A phenylalanine on a helix of the target, an ArsR-family transcriptional regulator, marks the site addressed by this series of nanobody variants. Around it lie aliphatic side chains, an asparagine, an aspartate and several basic residues. Structures and outcomes alike are computed, so every statement about binding is a prediction from a modeled interface, not a measurement.

Target sequence: MKLLDVAAILKVLGDPTRLKIIKILSDNKERCACELLATFDITQPTLSHHMKILNNFKLVKTKKAGVWNYYTLNRKTMEELKNYMDDLFNTGA

Starting nanobody: QLQLVESGGGLVQAGGSMRLSCAASRNILDYVVGWHRQAPGKQRELVAKIVAIGTDYADSVKGRFTISRDNTKNTVYLQMNSLKVEDTAVYYCAAEEIETDETYWGQGTQVTVSS

In silico complex, binder last:
């Protein structure tokens, strides 16, 4: 994971709604769009926009089942980001 | 206004390789950049897209095509290997602005794969 890639991911996560979505998904439960809509006071198109961005940046995984989208955290991306940040903040190494 | 210029297209034998380039007029860090193609008589289809570390490919090109980006040159590449006659199309570069969904298109470059 390169510095400019991390910068782009951090910019995406800098949006309060997207950060809250990531926090909700951090328990590793699969969540439907209906659960996220009930949690946030936002419209379905607004949620779809955020989830499209998160999916494009490989921060979430999306599965369609019937008429609903289901979302999980992409743990591989999160671990890579965590490792980059750990290295960046390790001033004693 | 973002401008995109494709290059690298042409004629190639089946089984061959070709690299397409998409040069952007400015920094593309805030864009989802992709290659689309349109074969004669068919609808335009997404081939590959890239943003940060995220890449996605159409099933028909997985394992054969690789999208990559050089942010210092504001350029996105499509490396096409093991080309097939069905890969013949006009290839378009597109950049979608992340926060607005506004999309900018290049003029396209012809790729022809002969048997």
């Amino acid at each position: 994971m390169k510095l400019l890639d991390v910068a782009a991911i951090l910019k995406v996560l800098g949006d309060p709604t997207r950060l809250k979505i990531i926090k909700i998904l951090s328990d590793n439960k699969e969540r439907c769009a209906c659960e996220l809509l009930a949690t946030f006071d936002i419209t379905q198109p607004t949620l779809s926009h955020h989830m499209k961005i998160l999916n494009n940046f490989k921060l979430v995984k999306t599965k369609k089942a019937g008429v609903w989208n289901y979302y999980t955290l992409n743990r591989k991306t999160m671990e890579e980001l965590k490792n980059y940040m750990d290295d960046l903040f390790n001033t004693g190494a | 206004q973002l401008q995109l210029v494709e290059s690298g297209g042409g004629l190639v034998q089946a089984g061959g390789s070709m690299r397409l380039s998409c040069a952007a007029s400015r920094n593309i860090l805030d864009y989802v950049v992709g290659w689309h193609r349109q074969a004669p008589g068919k609808q335009r289809e997404l081939v590959a897209k890239i943003v940060a570390i995220g890449t996605d490919y159409a099933d028909s090109v997985k394992g054969r095509f690789t999208i990559s980006r050089d942010n210092t040159k504001n350029t996105v590449y499509l490396q096409m290997n093991s080309l097939k006659v069905e890969d013949t199309a006009v290839y378009y570069c597109a950049a979608e602005e992340i926060e607005t969904d506004e999309t900018y298109w290049g003029q396209g470059t012809q790729v022809t794969v002969s048997s």

Numbering is sequential along each chain and follows no antibody scheme. The phenylalanine is target F57, covered at the start by binder V51 and A52 from CDR2 and I98 from CDR3, while CDR1 lies along the target's first helix. Both chains have an I53. Each design is made from the incumbent, the best variant so far.

Basically, A52K in CDR2 pushes predicted binding downward. The alanine rests against target D5 and F57, whereas the lysine design cannot be placed reliably on the target. Lysine could in principle pair with D5, but it is probably too long for this spot.

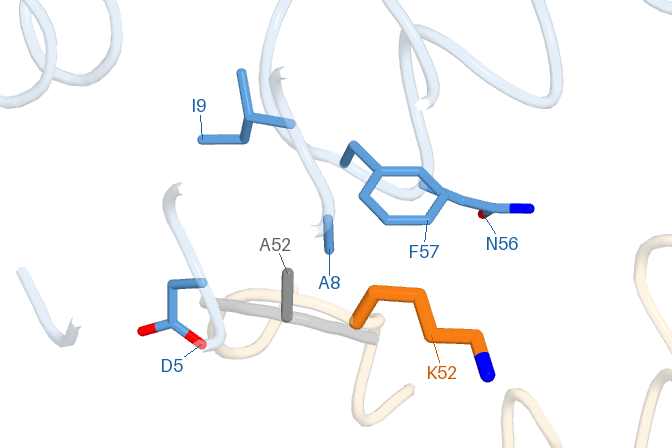
A52K near target D5 and F57, with the old side chain gray, the new one orange and target residues blue. The close-ups each come from a single predicted structure, whose polar contacts are dashed; the text follows the consensus of the predictions, so the two can differ.

The G54N variant is set against the incumbent, and its predicted binding is inferior. This CDR2 glycine only grazes target N56 and K58, and with asparagine no dependable complex emerges. The loop may need a backbone shape that glycine adopts more easily than other residues.

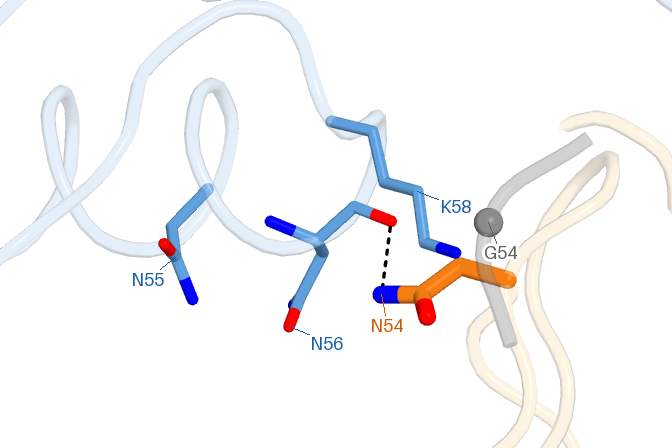
G54N beside target N55, N56 and K58.

The effect of A52V is to reduce predicted target engagement. Alanine's fit against target D5 and F57 gives way to an uncertain binding geometry. Since a modest hydrophobic branch and a long charged chain both lose here, limited room is the likely cause.

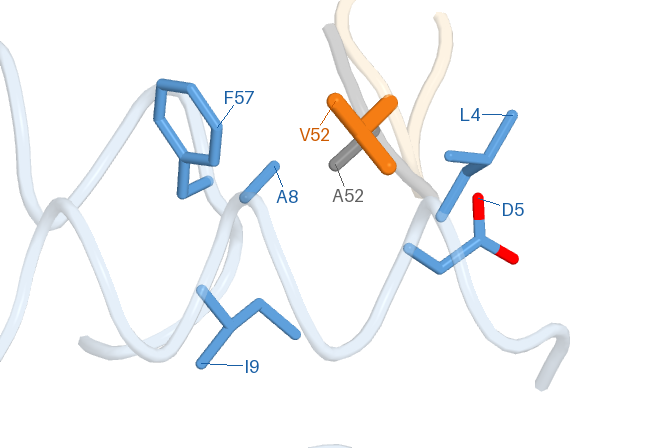
A52V among target D5, A8, I9 and F57.

Together, V32L in CDR1 and I53G in CDR2 push predicted binding downward. Binder V32 leans on target N56, and binder I53 on target M1 and D5, but the new design has no trustworthy placement. One substitution adds bulk and the other strips it away, and their effects cannot be separated.

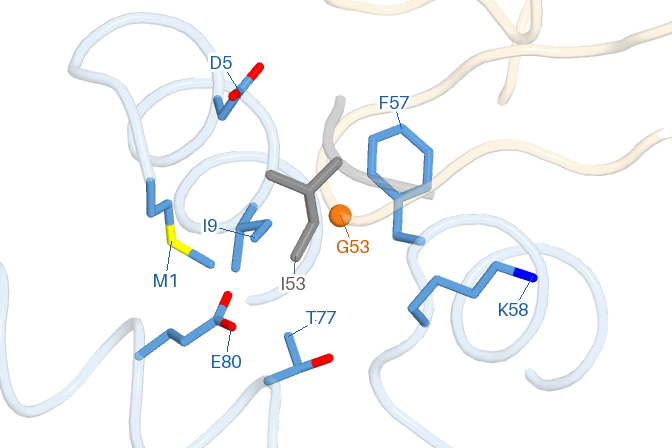
Binder I53G near target M1, D5 and T77.

Set against the incumbent, the G54K design is predicted to bind less well. Glycine's light touch on target N56 and K58 is replaced by an unresolved arrangement. Repulsion from K58 is conceivable, but neutral asparagine also loses, which points more toward the loss of glycine itself.

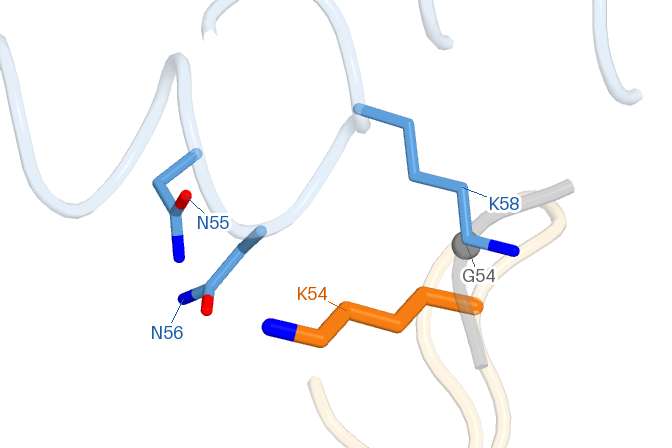
G54K beside target N55, N56 and K58.

With binder I53L, modeled engagement falls below that of the incumbent. Isoleucine sits against target M1 and D5, while the leucine design finds no convincing position. The two side chains match in size and differ in branching, so shape may matter here as well as hydrophobicity.

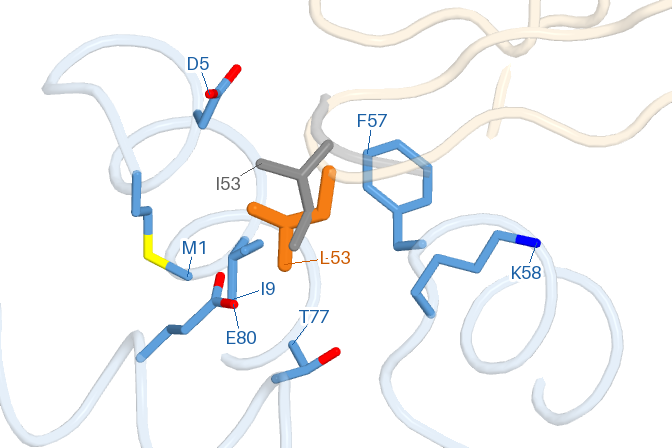
Binder I53L near target M1, D5, I9 and T77.

The CDR3 pair E96W and I98N sends predicted binding downward. Binder E96 forms a salt bridge with target K52, and binder I98 covers target I53 and F57; the new complex is too uncertain to read. Giving up a charge pair and putting an amide on a hydrophobic patch could each be costly.

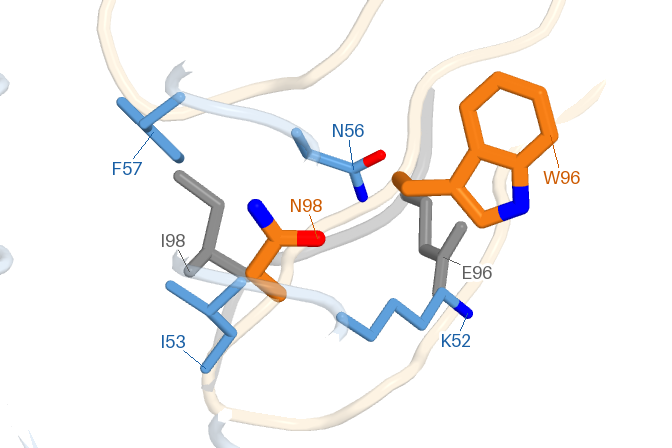
E96W and I98N with target K52, I53, N56 and F57.

The L29Y variant is set against the incumbent, and its predicted binding is superior. In CDR1, leucine reaches only target L4, whereas tyrosine spreads over L4, A7 and A8. Alanines leave a shallow helix surface that plausibly suits a flat ring. Elsewhere, binder I53 gains target T77, framework R69 loses its salt bridge to target D5, and binder I98 slips off target I53. L29Y is carried forward.

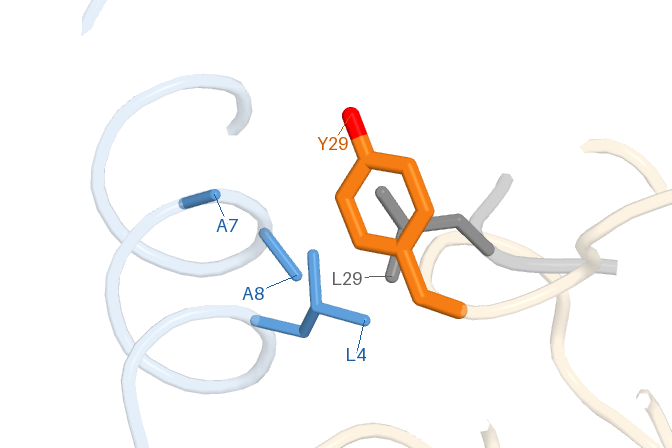
L29Y against target L4, A7 and A8.

The combined effect of K49F and G54E in CDR2 is a large reduction in predicted engagement. In the incumbent, binder K49 hydrogen-bonds to target N56 and G54 skims target N56 and K58. The design yields no reliable structure, and this pairing alone cannot show which substitution is responsible.

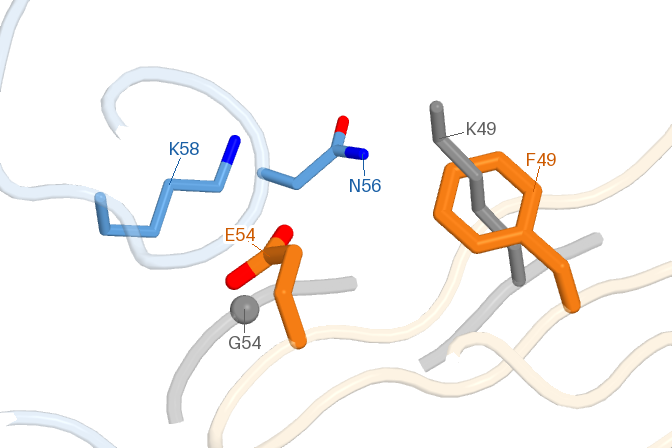
K49F and G54E near target N56 and K58.

Basically, K49F alone pushes predicted binding far downward. Phenylalanine cannot donate lysine's hydrogen bond to target N56, and again the binder has no settled placement. The missing bond or the ring's bulk may be the cause. Either way, K49F suffices for a large loss, leaving the cost of G54E unknown.

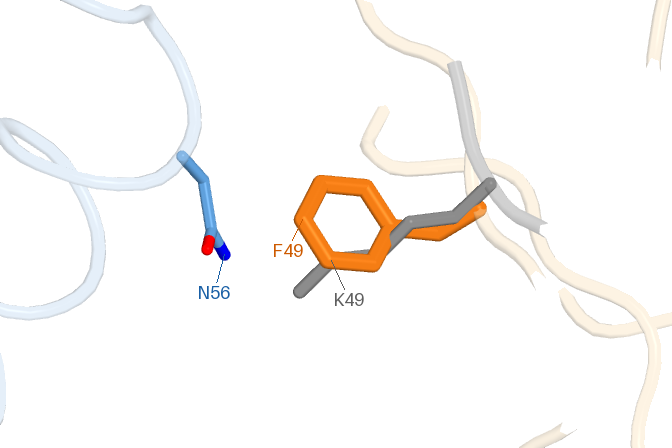
K49F beside target N56.

Set against the incumbent, the design with T55I in CDR2 and D101E in CDR3 is superior in predicted binding. Binder T55 only brushes target K58 in the incumbent, while I55 hydrogen-bonds to it through the backbone. E101 keeps the salt bridge to target K52, perhaps more comfortably with its longer reach. Binder I98 regains target I53, and binder Y29 loses target A7. Neither substitution can be credited separately, and both are carried forward.

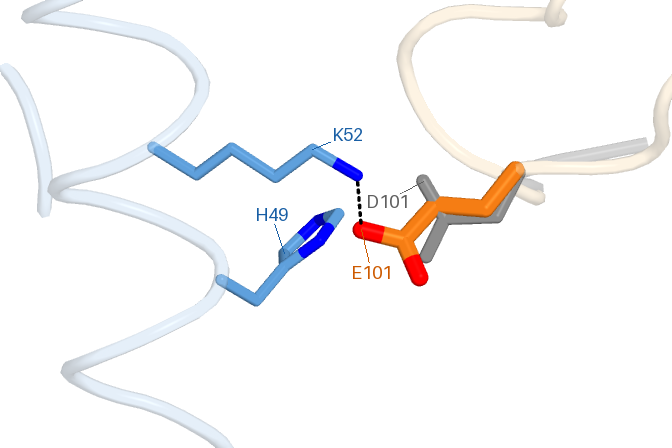
D101E with target H49 and K52.

With Y29V and I53F in the binder, predicted engagement is sharply reduced. Tyrosine lies on target L4, but valine holds no lasting contact. Phenylalanine keeps isoleucine's contacts with target M1, D5 and T77 and adds I9 and K58. The lost CDR1 packing may outweigh that wider footprint, or the new ring may itself fit poorly.

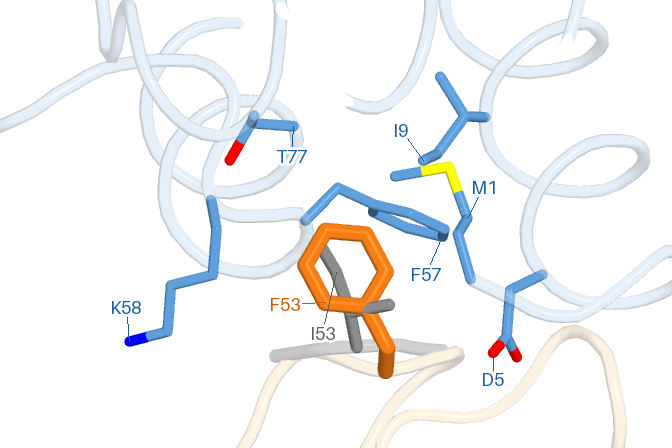
Binder I53F among target M1, D5, I9, K58 and T77.

E99N in CDR3 moves predicted binding downward. Glutamate forms a salt bridge with target R18, whereas the shorter, neutral asparagine scarcely reaches R18 and H49. Binder Y29, D30 and I53 pick up packing on target A7, K11 and K58 respectively, which apparently does not make up for the charge pair.

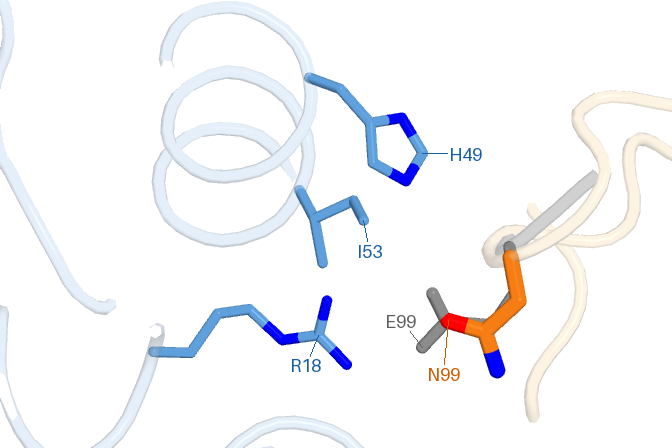
E99N near target R18, H49 and I53.

The binder I53G variant is compared with the incumbent, and its computed binding is inferior. Isoleucine fills the space by target M1, D5 and T77, while glycine retains only a faint contact with D5. Although binder Y29 recovers target A7, the result suggests that the isoleucine's packing is worth keeping.

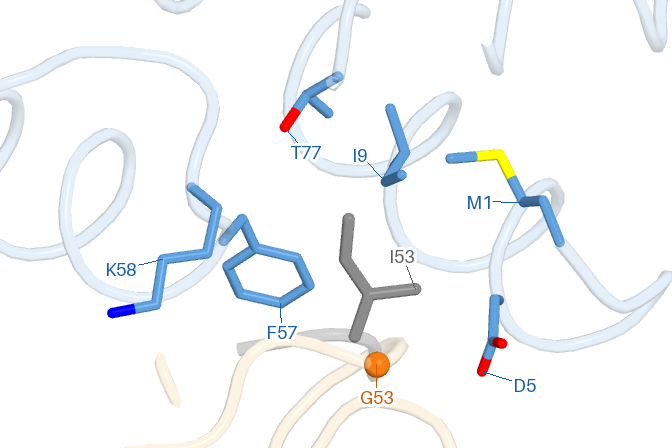
Binder I53G with target M1, D5, I9 and T77.

The effect of I98V in CDR3 is improved predicted engagement. Valine covers target I53 and F57 just as isoleucine does, so the contacts do not explain the gain. It remains hydrophobic and beta-branched, and being one carbon smaller may ease the fit. I98V joins the incumbent.

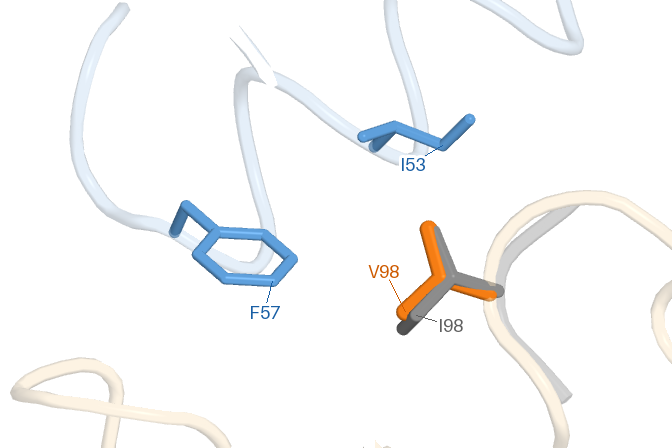
I98V against target I53 and F57.

Basically, D30M in CDR1 pushes predicted binding upward. Aspartate forms a salt bridge with target K11, while methionine lies against both K11 and A8. Lysine has a long hydrocarbon stem, and covering it along with the nearby alanine may be worth more than a charge pair that competes with water. D30M is kept.

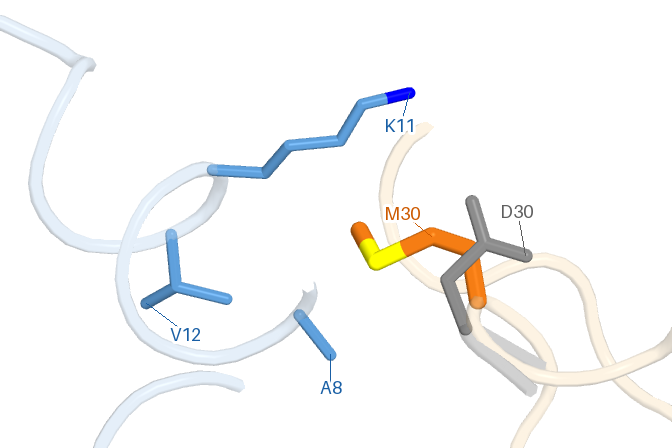
D30M with target A8, K11 and V12.

Set against the incumbent, the design with G54D and E101D is far inferior in predicted binding. Where glycine hardly meets the target, D54 presses on target K58 and forms a salt bridge, and position 101 stays paired with target K52. However, binder K49 loses its hydrogen bond to target N56, and binder A52 comes off target D5. A disturbed CDR2 would fit the other results at position 54, though the shorter acid at 101 may contribute.

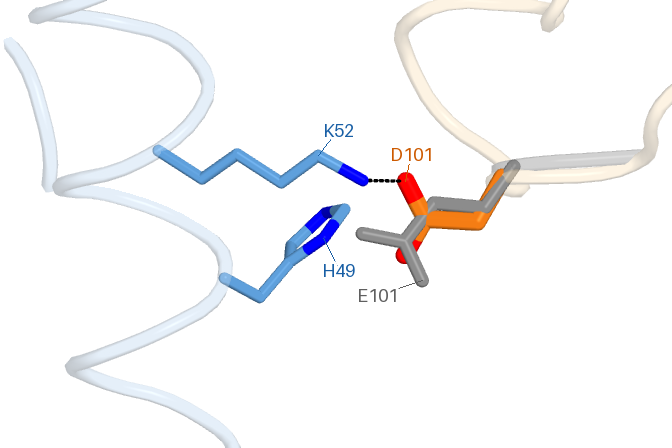
E101D with target H49 and K52.

With I55D in CDR2, predicted engagement is reduced relative to the incumbent. Isoleucine by now only skirts target K58, while aspartate makes a backbone hydrogen bond to it, and binder R69 regains its salt bridge with target D5. These added contacts do not account for the loss, and I55 stays.

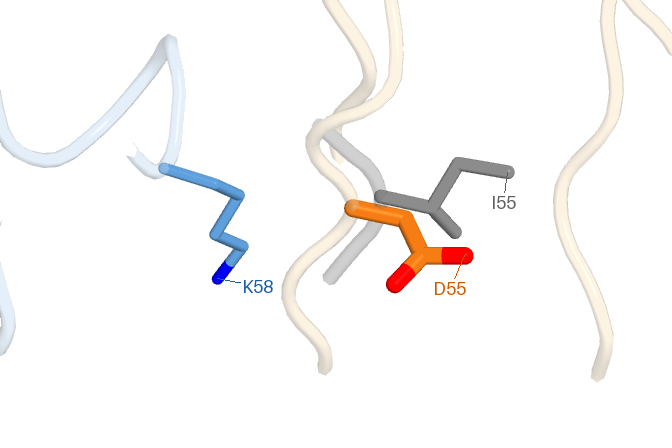
I55D beside target K58.

The best design overall carries L29Y, D30M, T55I, I98V and D101E. Its predicted binding is far better than that of the start, and its interface is modeled with confidence, including a hydrogen bond from binder Y29 to target K11.

Final nanobody: QLQLVESGGGLVQAGGSMRLSCAASRNIYMYVVGWHRQAPGKQRELVAKIVAIGIDYADSVKGRFTISRDNTKNTVYLQMNSLKVEDTAVYYCAAEEVETEETYWGQGTQVTVSS

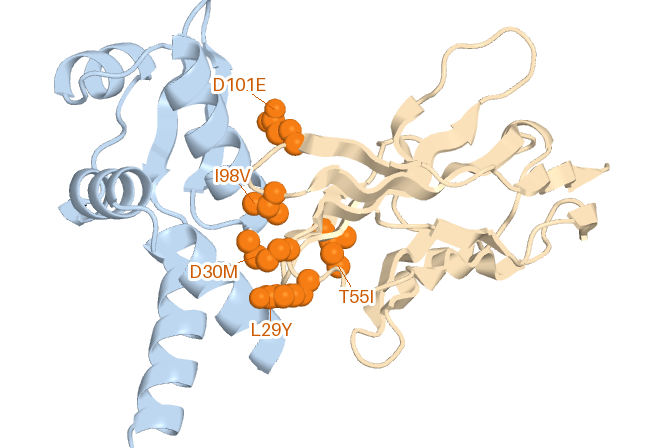
The whole final complex, with the target pale blue, the binder pale orange and side chains that differ from the start as orange spheres.

Against this target, the predictions favor a CDR1 that covers the helix face of target L4, A7, A8 and K11, with tyrosine at 29 and methionine at 30. Around target F57 they favor compact hydrophobic side chains, as in binder V51, A52 and V98. CDR2 fares best with lysine at 49 for target N56, isoleucine at 53 for target M1, D5 and T77, glycine at 54, and isoleucine over aspartate at 55. Acids meet the other basic residues: binder E99 pairs with target R18, E96 and E101 with target K52, and D56 with target K58, though only E99 is tested alone.

The predictions disfavor enlarging binder positions 52 or 54, reshaping or removing the side chain at 53, putting phenylalanine at 49 and neutralizing 99. An added salt bridge or hydrogen bond is not enough reason to keep a substitution, since designs that gain them can still rank lower.